The starting design is an antibody Fv that sits against a helix and neighbouring loops of a PepSY domain-containing protein from Paracoccaceae, with CDR-H3 at the centre of the interface.

Target: MKLRYIFPVALALSAGPALAERTPPAQALPLSEIVAGLEDRYDIHFIDEIEWDDDGYWEVELFTRDGAKVEIKVDPVTGKLHH

Starting design: VH: QVQLVQSGAEVKKPGASVKVSCKASGYTFKYRFIHWVRQAPGQGLEWMGYIVPRSGLTKYNEKFKGKATMTSDTSASTAYMELSSLRSDDTAVYYCARDTPLFYDLDYWGQGTTVTVSS VL: DIVMTQSPSTLSASVGDRVTITCKASQSISKYLAWYQQKPGKAPKLLISDATSLQSGVPSRFSGSGSGTEFTLTISSLQPDDFATYFCQQYYDDSLTFGQGTKLEIK

Modelled complex:
């Protein structure tokens, strides 16, 4: 069906925010930069999880060398903590 | 080695404008915010706002809205702040500073640019 | 705006003294507080982040403590290089504010 060929493009025009939340936006920091920032800020023993959340943020779970668990969300564009 | 180098001192008359530059080196300029902080003679530090070089987004301290305009040129690794309609009470040292990953503490500062406004 | 209030405004002390500078926030800022040192004619230098975490190259005689609304910077044994003005700064959100400063002078 020719309409199905074209319809994904038309849907992208009208559904942009929902589809954009499935993947990081074009202006997102490289994930390597976000990880470097985490390593700079925390005395990391290990990172247990870095997950792309459907609300549009990186969800991070890490453990520090003194045994603390850190669960945070990181804005992919700014690299800033999301409260 | 991270470095922020600001443009030289300026002497201006009331009503003029000035544009201060802040050239960054030693890191990837577009990945950190640039903040501007002023210090009037004998006074403390006052946050003016920031620019996000990747997007051009800005946030201003309400006190400086309409006074300051912050821009950046990512290809030149340079941030700018323009002050308009200068008054004698705009006489101060103006600093640029870089923030840190995740947060807004300011880990590297420019040397400051003295702007003197005198009639 | 979150108001940061430092005390004292001026502190006179001798080499070898222990000194403490206090910073109070008008609301809880958790641990999101930085301390800066500024010498005459120079830019501020970041000493401490997250209320207690020393920046690389900062001497161990500097320490920070506190959370919520009250924070302290302590210098355990003053050295000649430590006579400067000290500022606290909150970064609980992206509307930054500084304390008014504490000038540490030689007695």
């Amino acid at each position: 069906m020719k309409l199905r060929y074209i319809f994904p493009v038309a849907l992208a025009l009208s559904a942009g925010p929902a589809l954009a939340e499935r993947t990081p936006p074009a202006q997102a920091l490289p994930l390597s930069e976000i990880v470097a920032g985490l390593e700079d800020r925390y005395d990391i023993h290990f990172i247990d999880e870095i997950e792309w959340d459907d609300d549009g943020y990186w969800e991070v779970e890490l453990f520090t060398r003194d045994g603390a668990k850190v669960e945070i969300k990181v804005d992919p564009v700014t690299g800033k903590l999301h409260h | 080695q991270v470095q922020l180098v600001q443009s030289g001192a300026e002497v201006k008359k009331p009503g003029a404008s000035v544009k201060v530059s802040c050239k960054a080196s030693g890191y990837t300029f577009k990945y950190r915010f640039i903040h501007w902080v002023r210090q009037a003679p004998g006074q403390g530090l006052e946050w003016m706002g920031y620019i996000v070089p990747r997007s051009g987004l800005t946030k201003y301290n309400e006190k400086f809205k309409g006074k300051a305009t912050m821009t950046s040129d990512t290809s030149a690794s340079t941030a700018y702040m323009e002050l308009s309609s200068l008054r004698s009470d705009d006489t101060a040292v103006y600093y640029c500073a870089r923030d840190t990953p995740l947060f807004y503490d300011l880990d590297y500062w420019g040397q400051g640019t003295t702007v003197t406004v005198s009639s | 705006d979150i108001v940061m209030t430092q005390s004292p405004s001026t502190l006179s002390a001798s080499v070898g003294d222990r000194v403490t500078i206090t910073c109070k926030a008008s609301q809880s800022i958790s641990k999101y507080l930085a301390w800066y040192q500024q010498k005459p004619g120079k830019a501020p230098k970041l000493l401490i982040s997250d209320a207690t975490s020393l920046q690389s190259g900062v001497p161990s005689r500097f320490s920070g403590s506190g959370s919520g609304t009250e924070f302290t910077l302590t210098i355990s044994s003053l050295q000649p290089d430590d006579f400067a003005t000290y500022f606290c700064q909150q970064y609980y959100d992206d509307s930054l504010t500084f304390g008014q400063g504490t000038k540490l002078e030689i007695k």

Binder residues are marked heavy or light, the rest belong to the target, and numbering is sequential along each chain. Heavy residues 99 to 105 run past target R41 and K80, with CDR-H1, CDR-H2 and the light chain loops around them. Structures and the effects of changes are inferred from a computational model, not measured. Each design is compared with the parent sequence, the best so far, and a change is carried forward only where stated.

## Design 1

Heavy T100 hydrogen-bonds to R41 and, through its backbone, to K80. What does heavy T100E do?

Prediction: Affinity is expected to stay about the same. Glutamate keeps the backbone bond and forms a salt bridge with R41, whose benefit may be offset by the cost of desolvating another charge.

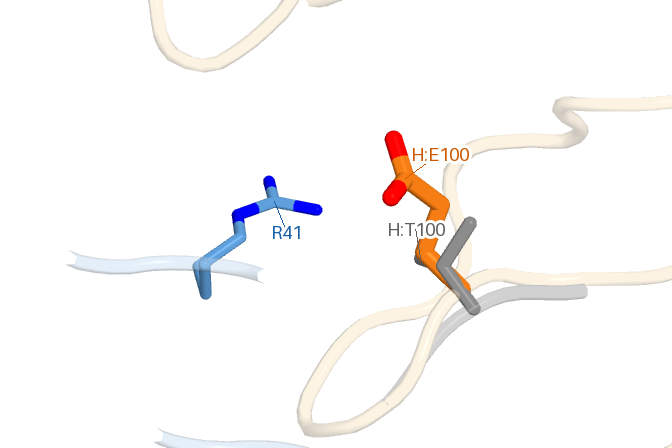
Heavy T100E beside R41, with the old side chain gray, the new one orange and the target blue. These views use one predicted model apiece and draw its polar contacts as dashes; the text counts only contacts that most of the models share.

## Design 2

Heavy D105 forms a salt bridge with R41. How does heavy D105N fare?

Prediction: The change is expected to reduce affinity greatly, and the binder can no longer be placed reliably. Asparagine is nearly the size of aspartate, which suggests that the charge matters.

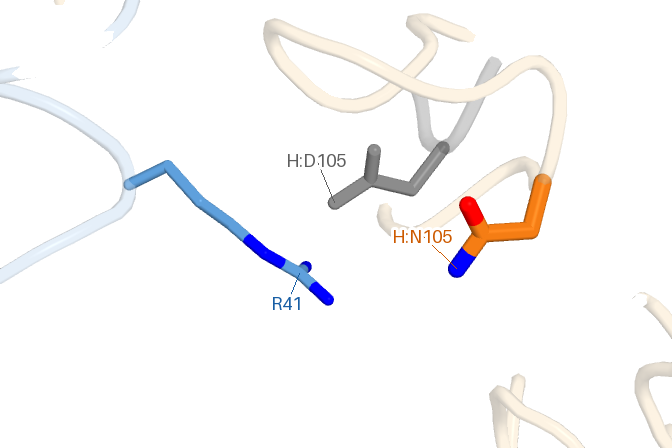
Heavy D105N with target R41.

## Design 3

Light D50 also pairs with the charge of R41. What follows from light D50E?

Prediction: Little difference in affinity is expected. Glutamate only grazes R41, while heavy L102 picks up contact with I72. Either this salt bridge is dispensable or the added packing compensates.

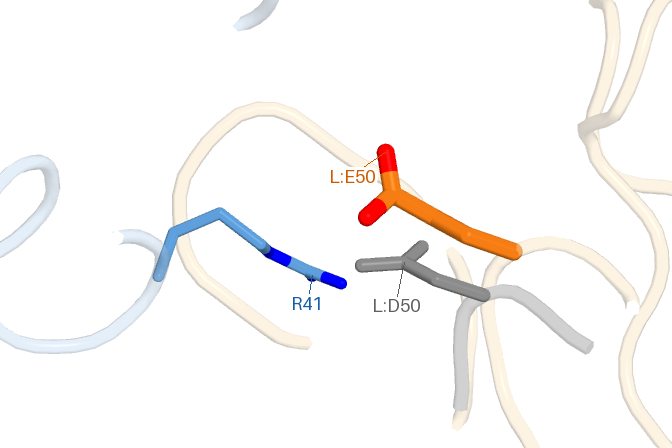
Light D50E with target R41.

## Design 4

Heavy P101 rests against G37 in the target helix. What is the effect of heavy P101Y?

Prediction: Modelled affinity holds steady. Tyrosine lies over A36 and G37 and hydrogen-bonds to E33. There seems to be room for a ring, but the new bond may merely replace one with water.

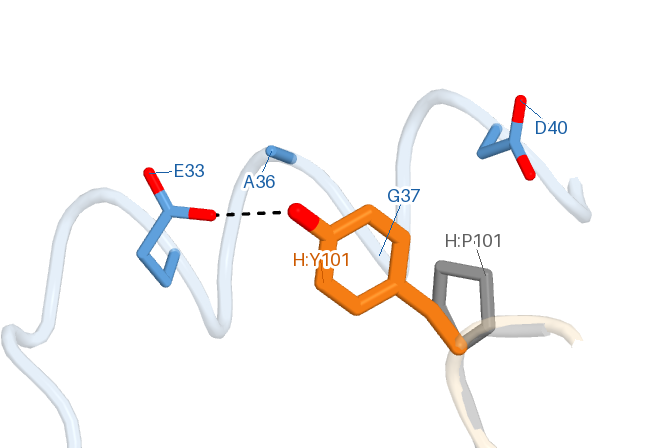
Heavy P101Y with target E33, A36, G37 and D40.

## Design 5

Light Y91 makes a hydrogen bond with R41. What happens with light Y91R?

Prediction: There is a large predicted loss, with no dependable arrangement of the complex. The new arginine probably repels R41, and removing the ring may also disturb local packing.

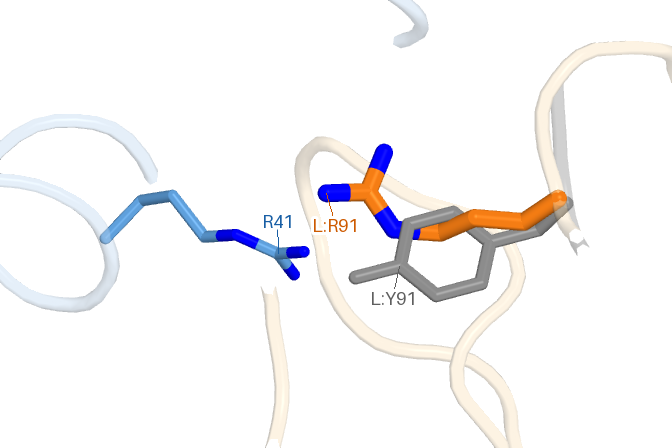
Light Y91R laid onto the parent's pose, with target R41.

## Design 6

Light Y92 hydrogen-bonds to H83 through its backbone. How does light Y92K compare?

Prediction: Expected affinity is essentially unchanged. Lysine is left with only a faint contact to H83, so this interaction at the target's terminus probably contributes little.

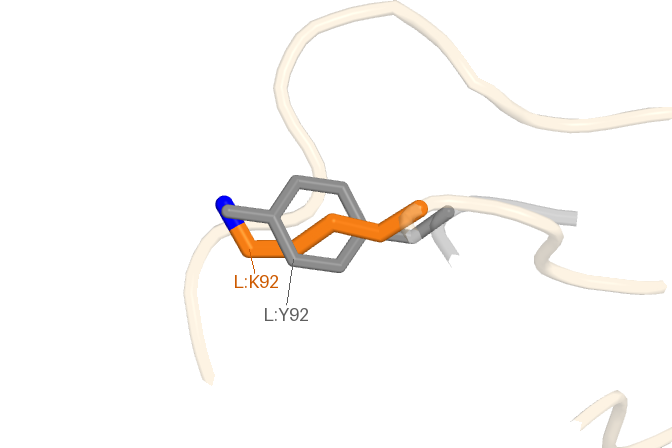
Light Y92K, with no target residue near enough to draw.

## Design 7

Heavy F103 lies against R41 and L81, its backbone hydrogen-bonded to K80. What does heavy F103W do?

Prediction: It is expected to reduce affinity. Tryptophan keeps these contacts and also reaches H83, so the contacts alone do not explain the loss. The larger ring may fit with some strain.

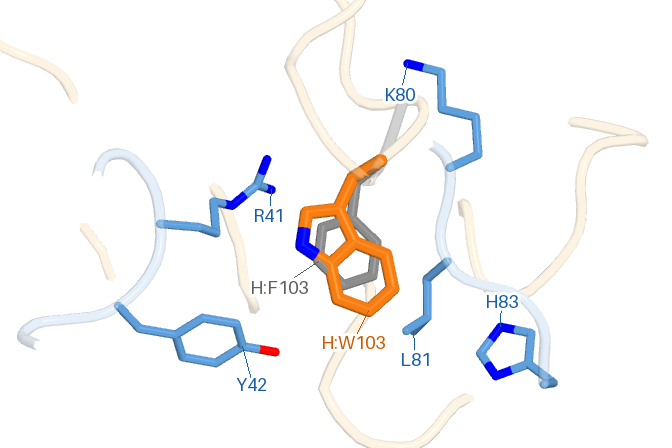
Heavy F103W with target R41, Y42, K80, L81 and H83.

## Design 8

Heavy L102 nestles among L38, R41, Y42 and V74, and its backbone hydrogen-bonds to those of G79 and L81. What comes of heavy L102H?

Prediction: The result is a predicted loss. The binder adopts a different pose, in which histidine touches and hydrogen-bonds to Y42. A polar ring probably suits this largely hydrophobic pocket poorly.

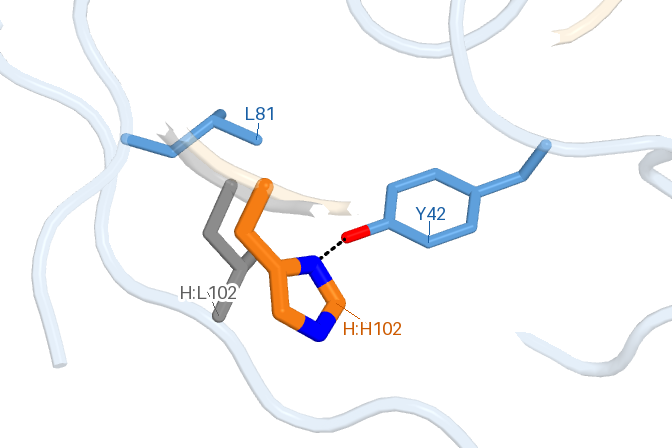
Heavy L102H with target Y42 and L81, the parent laid onto the new pose.

## Design 9

Heavy D105 offers its carboxylate to R41. What is the effect of heavy D105P?

Prediction: Affinity is expected to fall sharply, and the modelled placement becomes uncertain. Like asparagine, proline removes the charge, the likely shared cause; it may also distort the loop.

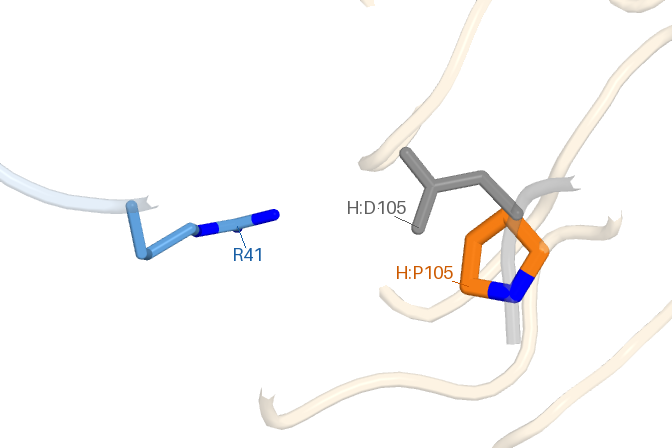
Heavy D105P with target R41.

## Design 10

Heavy D99 forms a salt bridge with K80. How does heavy D99Q fare?

Prediction: A large loss is predicted, and no trustworthy pose emerges. Glutamine is both neutral and longer, so either lost charge or altered reach could be responsible.

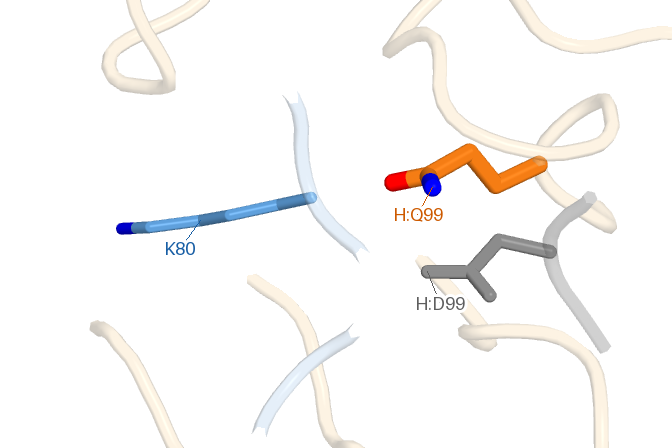
Heavy D99Q with target K80.

## Design 11

The ring of heavy F103 contacts R41 and L81. What happens with heavy F103Q?

Prediction: Modelled affinity stays level. Glutamine preserves those contacts and the backbone bond to K80, suggesting that a ring is unnecessary. Elsewhere, heavy R54 trades its bond to Q27 for a salt bridge with E33, heavy L102 adds packing against G37 and L81, and heavy Y31 leaves L29. These shifts may cancel out.

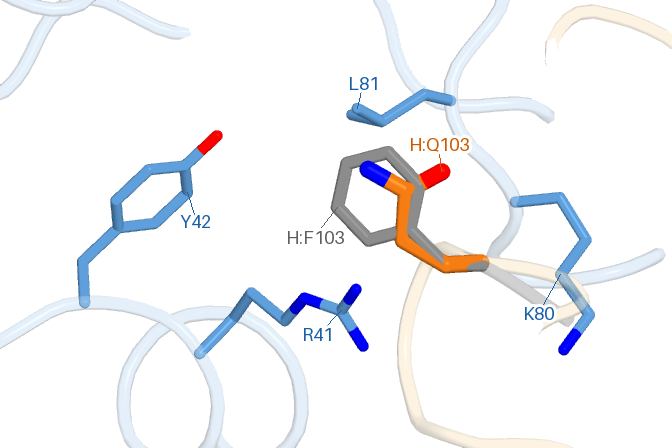
Heavy F103Q with target R41, Y42, K80 and L81.

## Design 12

Heavy L102 occupies the pocket lined by L38, R41, Y42 and V74. What follows from heavy L102Y?

Prediction: This is expected to reduce affinity severely, leaving the binder's position unresolved. Tyrosine is probably too bulky, and together with histidine it suggests that the pocket prefers an aliphatic side chain to a ring bearing polar groups.

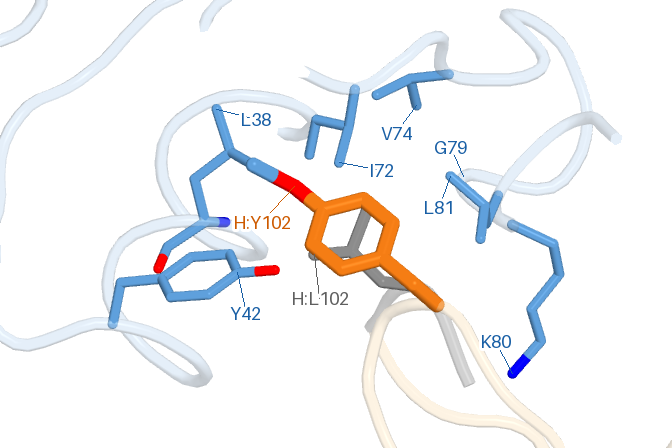
Heavy L102Y with target L38, Y42, I72, V74, G79, K80 and L81.

## Design 13

Heavy D99 pairs with the positive charge of K80. What does heavy D99E do?

Prediction: The predicted loss is large, and the complex cannot be modelled with confidence. Charge alone is apparently insufficient. Glutamate and glutamine share an extra methylene, which may misplace the end group or unsettle the base of CDR-H3.

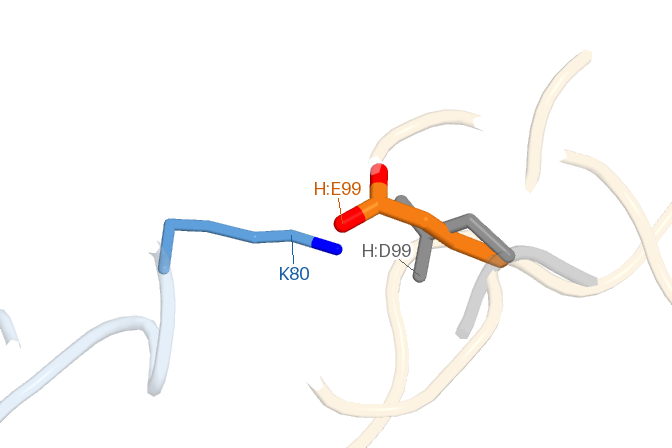
Heavy D99E laid onto the parent's pose, with target K80.

## Design 14

Heavy F103 meets R41 and L81 with its side chain and K80 with its backbone. How does heavy F103L compare?

Prediction: It is expected to enhance affinity, and it enters the parent sequence. Leucine has the same partners, so the contacts offer no explanation. It may fit more easily than either aromatic residue while providing a more hydrophobic surface than glutamine.

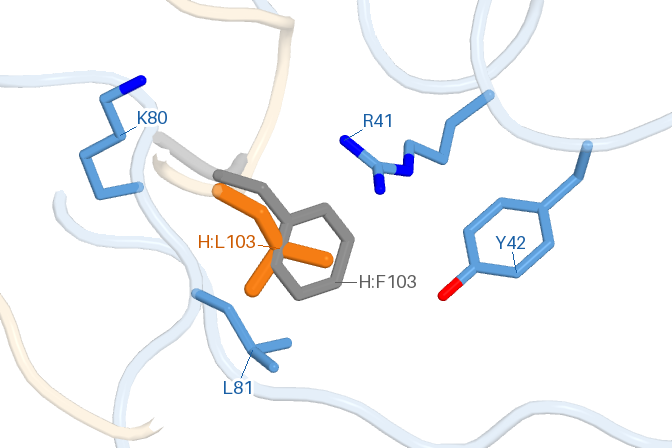
Heavy F103L with target R41, Y42, K80 and L81.

## Design 15

Heavy F33, in CDR-H1, leans on T78 and K80. What is the effect of heavy F33W?

Prediction: The change brings a predicted gain and joins heavy F103L in the parent sequence. Tryptophan touches the same residues, but its broader ring may cover T78 and the aliphatic stem of K80 more fully.

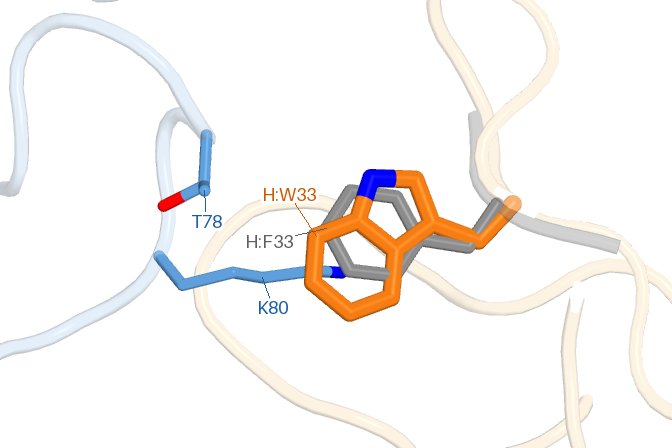
Heavy F33W with target T78 and K80.

## Design 16

Light S53, in CDR-L2, has no consistent contact with the target. What comes of light S53R?

Prediction: No appreciable shift in affinity is expected. The arginine comes near the similarly charged R41, but flexibility and nearby acidic groups may soften the repulsion.

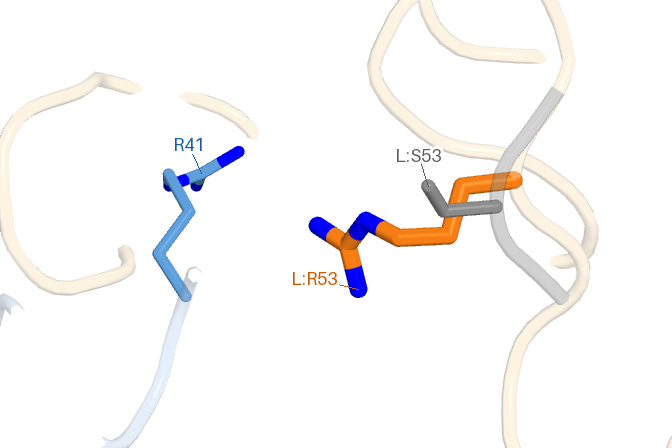
Light S53R with target R41.

## Design 17

Light D93, in CDR-L3, lacks a stable partner on the target. How does light D93T fare?

Prediction: Expected affinity remains much the same. Threonine finds no lasting contact either, so the position probably contributes little to the interface.

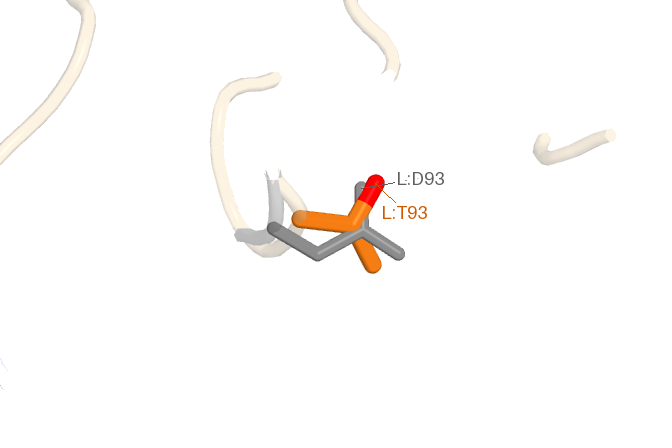
Light D93T, with no target residue near enough to draw.

## The resulting design

The best design carries heavy F33W/F103L: VH: QVQLVQSGAEVKKPGASVKVSCKASGYTFKYRWIHWVRQAPGQGLEWMGYIVPRSGLTKYNEKFKGKATMTSDTSASTAYMELSSLRSDDTAVYYCARDTPLLYDLDYWGQGTTVTVSS VL: DIVMTQSPSTLSASVGDRVTITCKASQSISKYLAWYQQKPGKAPKLLISDATSLQSGVPSRFSGSGSGTEFTLTISSLQPDDFATYFCQQYYDDSLTFGQGTKLEIK

It shows a large predicted gain over the start, although its interface is modelled with only moderate confidence. In that model, heavy R32 forms a salt bridge with D40, heavy P101 adds contacts with D40 and R41, and light Y32 and Y92 lie against H83. The bond from light Y91 to R41 no longer appears.

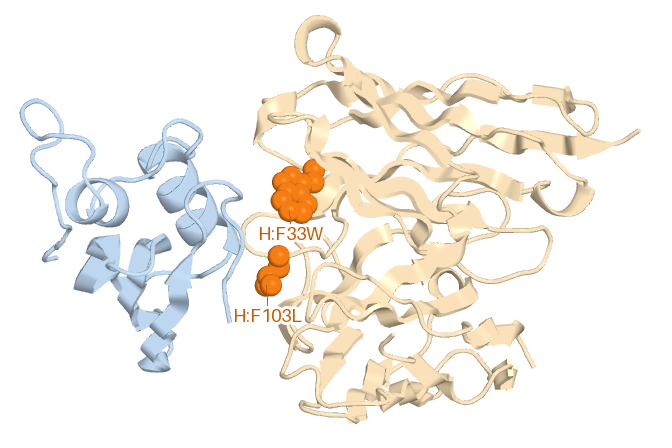
The final complex, with the target pale blue, the binder pale orange and heavy F33W/F103L as orange spheres.

## What this target wants

The predictions favor a CDR-H3 that places a leucine in the target's hydrophobic pocket and aspartates against its basic residues. Heavy L102 fits among L38, Y42 and V74, heavy D105 supplies negative charge to R41, and heavy D99 meets K80, where even glutamate is a poor substitute. Around that core, they favor leucine at heavy 103 and tryptophan at heavy 33. Heavy 100 and 101 and light 50, 53, 92 and 93 tolerate the substitutions tried, without predicted benefit.

The predictions argue against neutralizing heavy D105, lengthening heavy D99, putting histidine or tyrosine at heavy 102, enlarging heavy 103 to tryptophan, or placing arginine at light 91. Here the predicted gains come at positions that keep their target partners, which suggests that fit matters more than reaching additional residues.